A lone tryptophan sat in a loop beside a mostly helical binding site on the molecular chaperone DnaJ from Opitutae. The helices offered phenylalanines and a leucine, interspersed with lysines and glutamines.

The target sequence was: MDSRTQQEQFQKKVNEAPNNKLFRFSLAKSLFDQNNFKASIPHLKVCIRLQPDWMQAHILLGKALLEIKNSEEAQAILEQALQLAIEQNHEDPKSELLGLLQLEEKNKPCP

The starting design, a minibinder of 82 residues, was: MTEEERKEAAEAIRTAIDLLMIYAEGSPIRRSPRYQDVIRRLRRLAEDPEVLRSEAERAIEDGQEYGTPEALLAALEKLVNQ

Every structure and verdict here came from prediction, and no affinity was measured. Each round made replacements in the incumbent, the best design so far.

Round one changed the binder's Thr15 to Ser and Ile22 to His in helix 1, and Arg53 to Glu in helix 3. Thr15 had hydrogen-bonded to the target's Asn20 and rested against Leu22 and Phe23. Ile22 had nestled among target Gln6, Gln9, Phe10 and Lys13, and Arg53 had sat near the like-charged target Lys21. The modelled interface deteriorated sharply, leaving no reliable pose. Losing threonine's methyl and putting a polar ring against Phe10 may both have weakened the nonpolar packing.

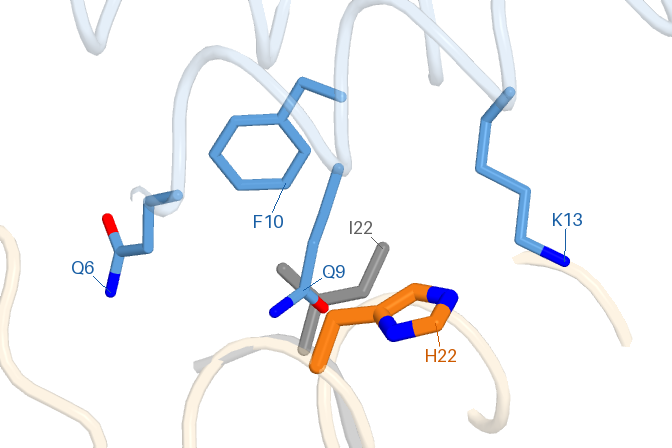
Ile22 to His, overlaid on the earlier pose, with the old side chain gray, the new one orange, and target Gln6, Gln9, Phe10 and Lys13 blue. These views use one predicted model apiece and draw its polar contacts as dashes; the text goes by what most predictions agree on, which may be fewer bonds.

Round two changed Arg53 to Ala, Glu57 to Ile and Gln64 to Asn, all in helix 3. Arg53 had neighboured target Lys21, while Glu57 had formed a salt bridge with it and touched Leu22. Gln64 had hydrogen-bonded to target Ser26 and made a backbone hydrogen bond with Lys29. The modelled interface deteriorated. Ala53 had no stable partner, Ile57 kept only Leu22, and Asn64 merely grazed Phe25, Ser26 and Lys29. The lost polar bonds probably outweighed any relief from repulsion.

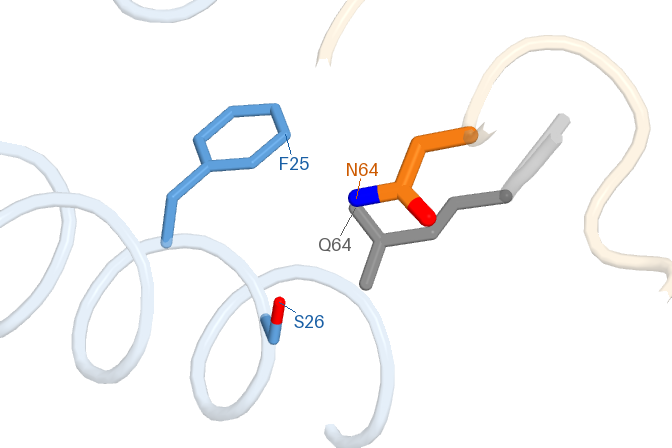
Gln64 to Asn, beside target Phe25 and Ser26.

In round three, Ala12 went to Glu and Asp18 to Leu in helix 1, and Ile60 to Val in helix 3. Ala12 and Ile60 had only brushed target Leu22, whereas Asp18 had paired with target Lys13 and lain against Phe23. A large deterioration followed, and the model could not place the binder with confidence. Leucine cannot form a salt bridge, which made it a plausible contributor.

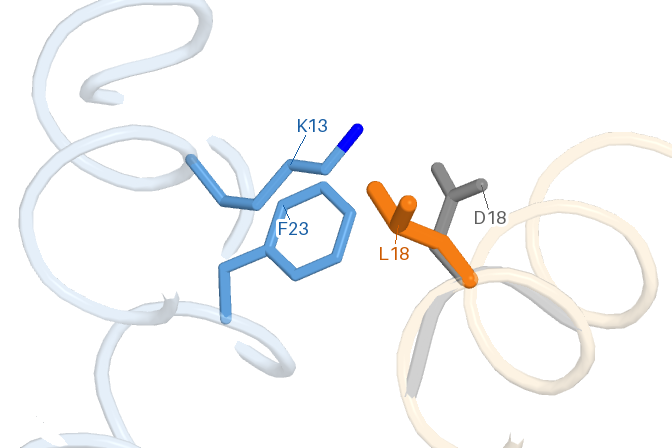
Asp18 to Leu, overlaid on the earlier pose, with target Lys13 and Phe23.

Round four combined Ile22 to Ala with Glu61 to Asp and Glu65 to Thr in helix 3. Ile22 had covered the patch around target Phe10, Glu61 had hydrogen-bonded to the target's tryptophan, Trp54, and Glu65 had made a backbone hydrogen bond with Lys29. The modelled interface deteriorated badly, and no convincing pose emerged. Alanine was perhaps too small to fill isoleucine's place.

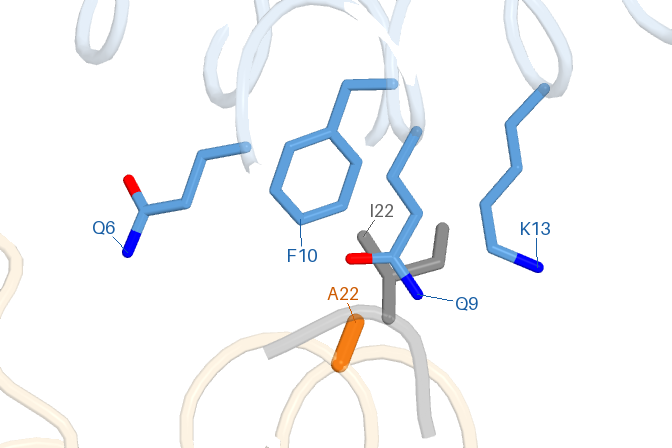
Ile22 to Ala, among target Gln6, Gln9, Phe10 and Lys13.

Round five tried Thr15 to Ile, Glu61 to Tyr and Gln64 to Thr. The old residues had hydrogen-bonded to target Asn20, Trp54 and Ser26, respectively. The predicted interface became far poorer and its geometry uncertain. Isoleucine has no hydroxyl and threonine lacks glutamine's reach, so polar anchors may have failed on both helices at once.

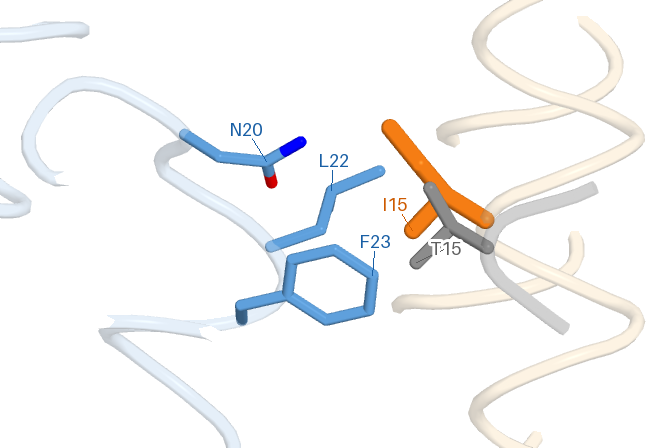
Thr15 to Ile, with target Asn20, Leu22 and Phe23.

Round six brought Ala12 to Val, Leu19 to Arg and Glu25 to Lys. Ala12 had skimmed target Leu22, Leu19 in helix 1 had pressed against Phe10 and Phe23, and Glu25 in the following loop had hydrogen-bonded to Gln9. The modelled interface deteriorated severely, with no dependable pose. A charged arginine would be expected to suit that hydrophobic spot poorly, although its effect was not isolated.

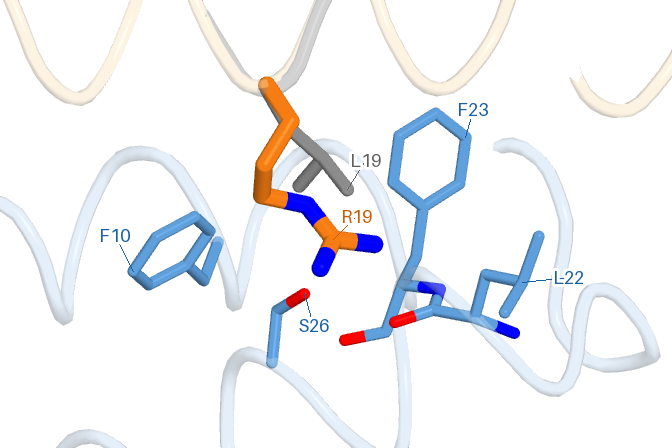
Leu19 to Arg, overlaid on the earlier pose, with target Phe10, Leu22, Phe23 and Ser26.

Round seven changed Glu57 to Leu, Ile60 to Thr and Glu65 to Trp. These positions had supplied the salt bridge to target Lys21, a light touch on Leu22 and the backbone bond with Lys29. The modelled interface deteriorated greatly, and the binder shifted. Leu57 and Trp65 found no lasting partners, Thr60 still only grazed Leu22, and Gln64 lost its bond to Ser26. Binder Leu19, Tyr23 and Arg58 gained contacts with target Leu22, Ser26 and Asp53, respectively, but these apparently could not compensate.

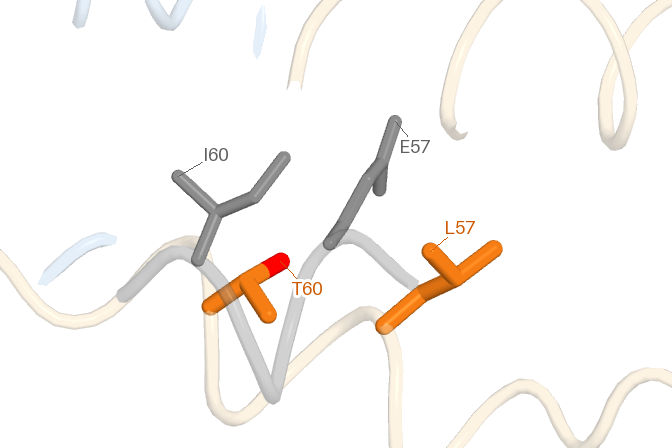
Glu57 to Leu and Ile60 to Thr, with the old binder overlaid on the new pose.

In round eight the replacements were Glu11 to Asp, Leu19 to Tyr and Glu57 to Pro. Glu11, in helix 1, had made no stable contact, Leu19 had met target Phe10 and Phe23, and Glu57 had paired with Lys21. The deterioration in the model was large, and the pose unresolved. Tyrosine may have crowded the phenylalanines, while proline removed a charge and probably strained helix 3.

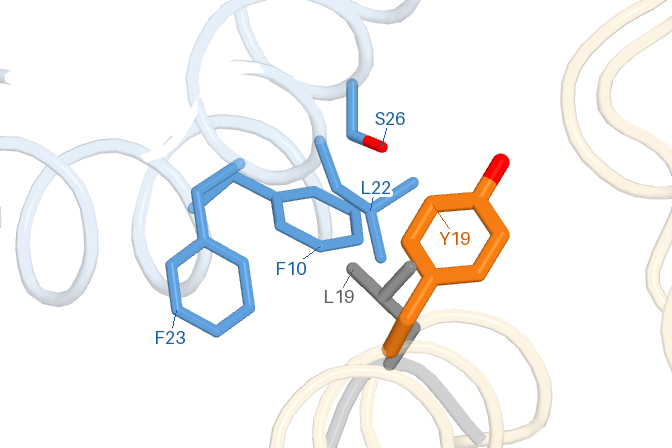
Leu19 to Tyr, facing target Phe10, Leu22, Phe23 and Ser26.

Round nine took Glu25 to Arg, Arg53 to Asp and Glu57 to Asn, altering the partner of target Gln9 and both charges near Lys21. The modelled interface deteriorated markedly. In a shifted pose, Arg25 scarcely reached target Thr5 and Gln9, Asp53 held nothing consistently, and Asn57 retained only Leu22. An acid at position 53 seemed no substitute for one at 57.

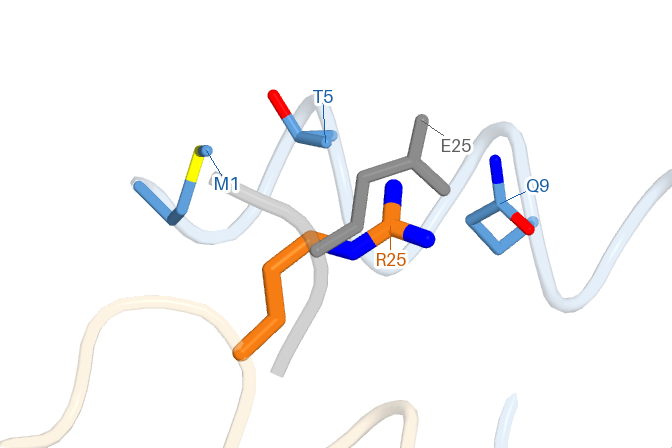
Glu25 to Arg, near target Met1, Thr5 and Gln9.

Round ten changed Leu19 to Phe and Ile22 to Met, where both originals had touched target Phe10, and Ile60 to Pro at the fringe of target Leu22. The modelled interface fared far worse and yielded no trustworthy pose. Either altered hydrophobic shapes or a proline within helix 3 could have been responsible.

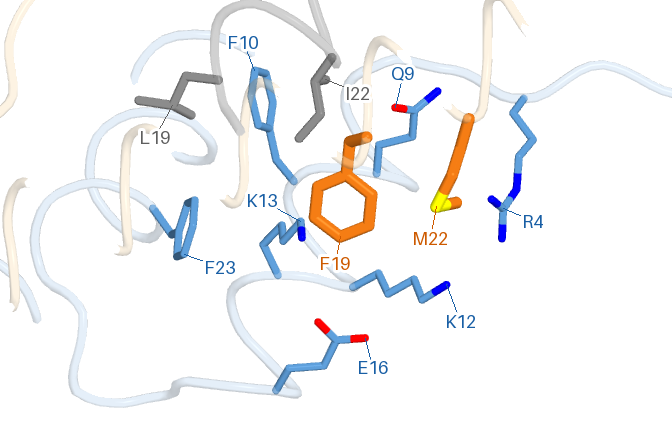
Ile22 to Met and Leu19 to Phe, overlaid on the earlier pose, with target residues including Gln9, Phe10, Lys13 and Phe23.

Round eleven grouped Ile22 to Met, Tyr23 to Trp and Gln64 to Asn. Ile22 and its helix 1 neighbour Tyr23 had both touched target Gln6 and Phe10, while Gln64 had engaged Ser26 and Lys29. The modelled interface deteriorated steeply. Yet Met22 kept Gln9, Phe10 and Lys13, Trp23 added Ser26, Ser30 and a backbone hydrogen bond with Gln6, and Asn64 met Phe25 and bonded to Ser26. These contacts did not explain so large a loss.

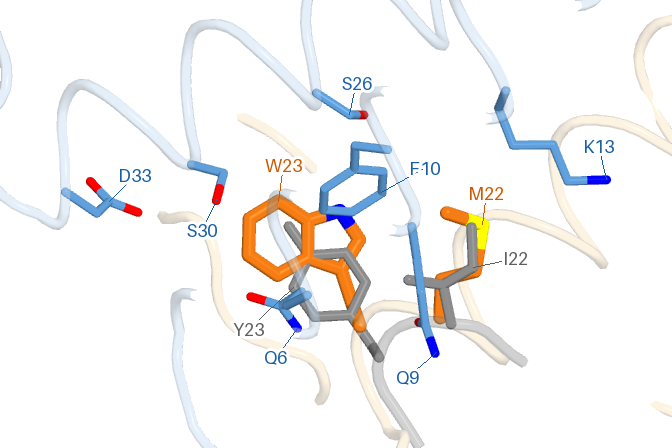
Ile22 to Met and Tyr23 to Trp, with target residues including Gln6, Phe10, Ser26 and Ser30.

Round twelve made Glu11 to Lys, Asp18 to Leu and Arg53 to Lys. Glu11 had lacked a regular partner, Asp18 had bridged to target Lys13, and Arg53 had lain near Lys21. The predicted interface deteriorated heavily, without a credible pose. As in round three, suspicion fell on the missing aspartate, though again it had not changed alone.

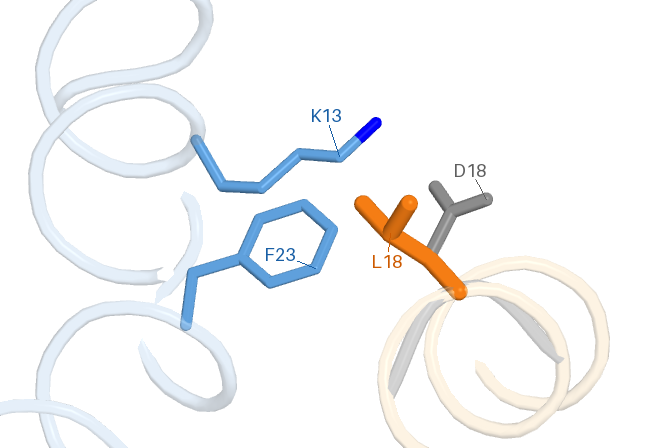
Asp18 to Leu beside target Lys13 and Phe23, superimposed on the earlier pose.

Round thirteen changed Met21 to Glu in helix 1, Ser27 to Thr in the loop, and Glu61 to Asn. Only Glu61 had made a steady contact, its hydrogen bond to target Trp54. The modelled interface improved, and all three replacements entered the incumbent. Asn61 now lay against Trp54, while Glu21 and Thr27 had no persistent partners. A neutral amide may have suited the indole ring, but the contacts did not establish the source of the gain.

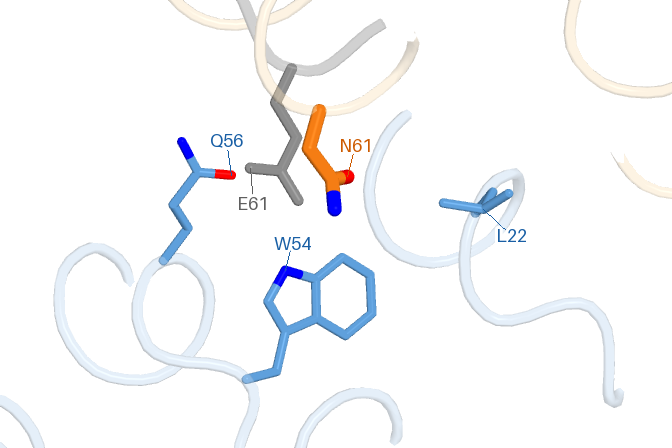
Glu61 to Asn, with target Leu22, Trp54 and Gln56.

Round fourteen changed Ala16 to Gly in helix 1, Glu65 to Ala, and Tyr66 to Asp in the loop after helix 3. Of these, only Glu65 had consistently engaged the target, through the backbone bond with Lys29. The result was an improved modelled interface, and this set was also carried forward. Ala65 settled against target Gln56, Asp66 lightly touched Lys29 and Asp33, and Gly16 remained unengaged. Elsewhere, binder Leu19 gained target Leu22, and Tyr23 both packed against and hydrogen-bonded to Ser26. Together, the smaller side chains may have allowed a closer fit.

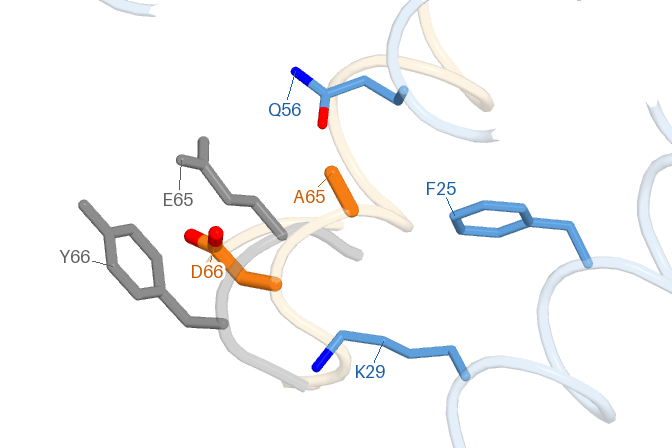
Glu65 to Ala and Tyr66 to Asp, with target Phe25, Lys29 and Gln56.

Round fifteen tried Glu25 to Lys, Ile60 to Glu and Asp66 to Pro. In the new incumbent, Glu25 had rested on target Met1 and Ile60 on Leu22, while Asp66 had skirted Lys29 and Asp33. The modelled interface deteriorated drastically, leaving the binder's placement uncertain. A carboxylate against Leu22 was one likely cost, and a positive charge at position 25 possibly another.

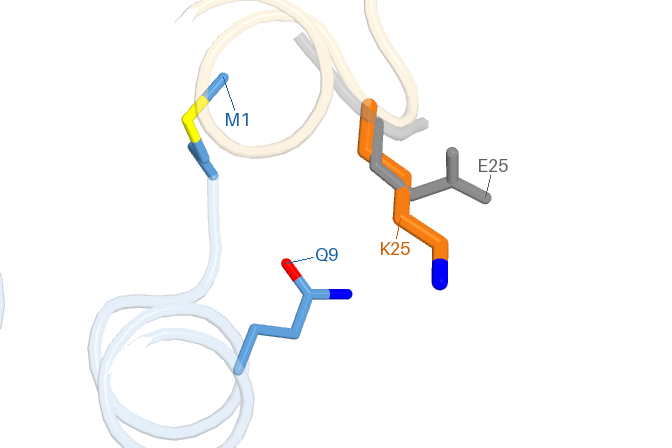
Glu25 to Lys, near target Met1 and Gln9.

In round sixteen, Asp18 went to Tyr, Ile22 to Glu and Asn61 to Leu. Asp18 had paired with target Lys13, Ile22 had covered Gln9, Phe10 and Lys13, and Asn61 had touched Trp54. The modelled interface suffered a large deterioration. Tyr18 lay on Phe10, Lys13 and Phe23 without a salt bridge, Glu22 kept only Phe10, and Leu61 reached Leu22 and Trp54. Binder Thr15 also lost its bond to Asn20, Leu19 its packing with Leu22, and Tyr23 its packing with Ser26. The new bulk and charge seemed to have loosened helix 1.

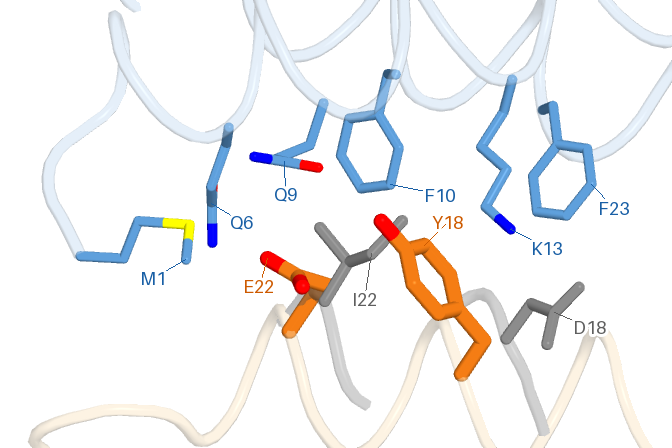
Asp18 to Tyr and Ile22 to Glu, with target residues including Gln9, Phe10, Lys13 and Phe23.

Round seventeen changed Tyr23 to Glu, Glu57 to Asn and Gln64 to Asn. Tyr23 had spanned target Gln6, Phe10 and Ser26, and Glu57 had bridged to Lys21. Gln64 had leaned on Phe25 while bonding to Ser26 and the backbone of Leu22. The modelled interface deteriorated substantially, and no pose could be trusted. Losing a ring, a charge and glutamine's reach probably undermined both helices.

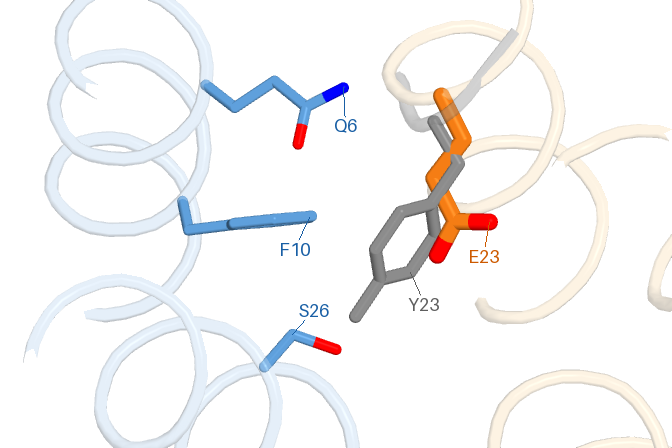
Tyr23 to Glu, facing target Gln6, Phe10 and Ser26.

Round eighteen took Ile22 to Asp, Glu57 to Leu and Asp66 to Ala. The originals had respectively covered the target's Phe10 patch, paired with Lys21, and brushed Lys29 and Asp33. A severe deterioration of the modelled interface left no reliable pose. Placing a short acid against Phe10 while giving up the salt bridge was a plausible cause.

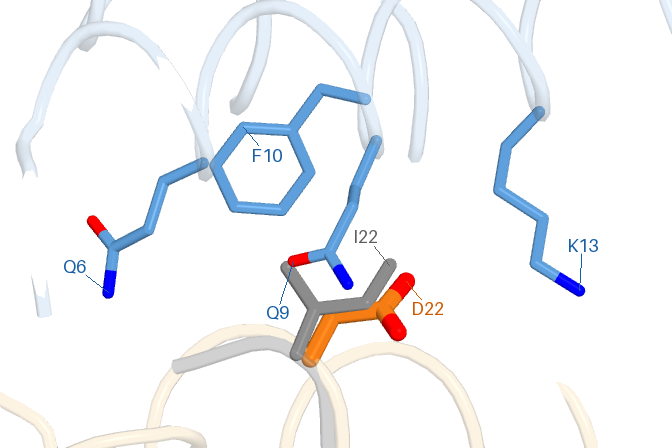
Ile22 to Asp, overlaid on the earlier pose, with target Gln6, Gln9, Phe10 and Lys13.

The best design overall came from round fourteen and carried Ala16 to Gly, Met21 to Glu, Ser27 to Thr, Glu61 to Asn, Glu65 to Ala and Tyr66 to Asp. Its interface was predicted with confidence and was far better than the starting one.

Its sequence was: MTEEERKEAAEAIRTGIDLLEIYAEGTPIRRSPRYQDVIRRLRRLAEDPEVLRSEAERAINDGQADGTPEALLAALEKLVNQ

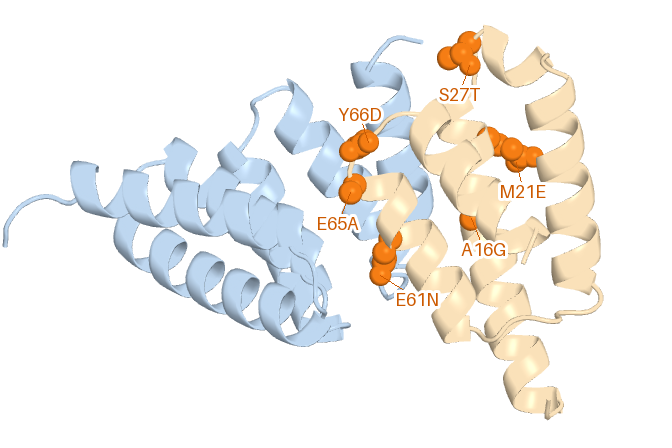
The final complex, with the target pale blue, the binder pale orange, and side chains that differ from the start as orange spheres.

The predictions favored a binder whose helix 1 laid aliphatic Leu19 and Ile22 and aromatic Tyr23 around the target's Phe10, with Leu19 extending to Leu22 and Phe23. Around that core they favored acids at binder positions 18 and 57 for target Lys13 and Lys21, threonine at 15 for Asn20, and the long amide of Gln64 for Ser26. Helix 3 did best with nonpolar Ile60 on target Leu22, neutral Asn61 on Trp54 and small Ala65 on Gln56. Because replacements always came in groups, each preference remained an inference. The changes to avoid, by these predictions, were charges at binder positions 19, 22, 23 or 60, reshaped core side chains, loss of either salt bridge, a shorter residue at 64, a basic one at 25, and proline within helix 3.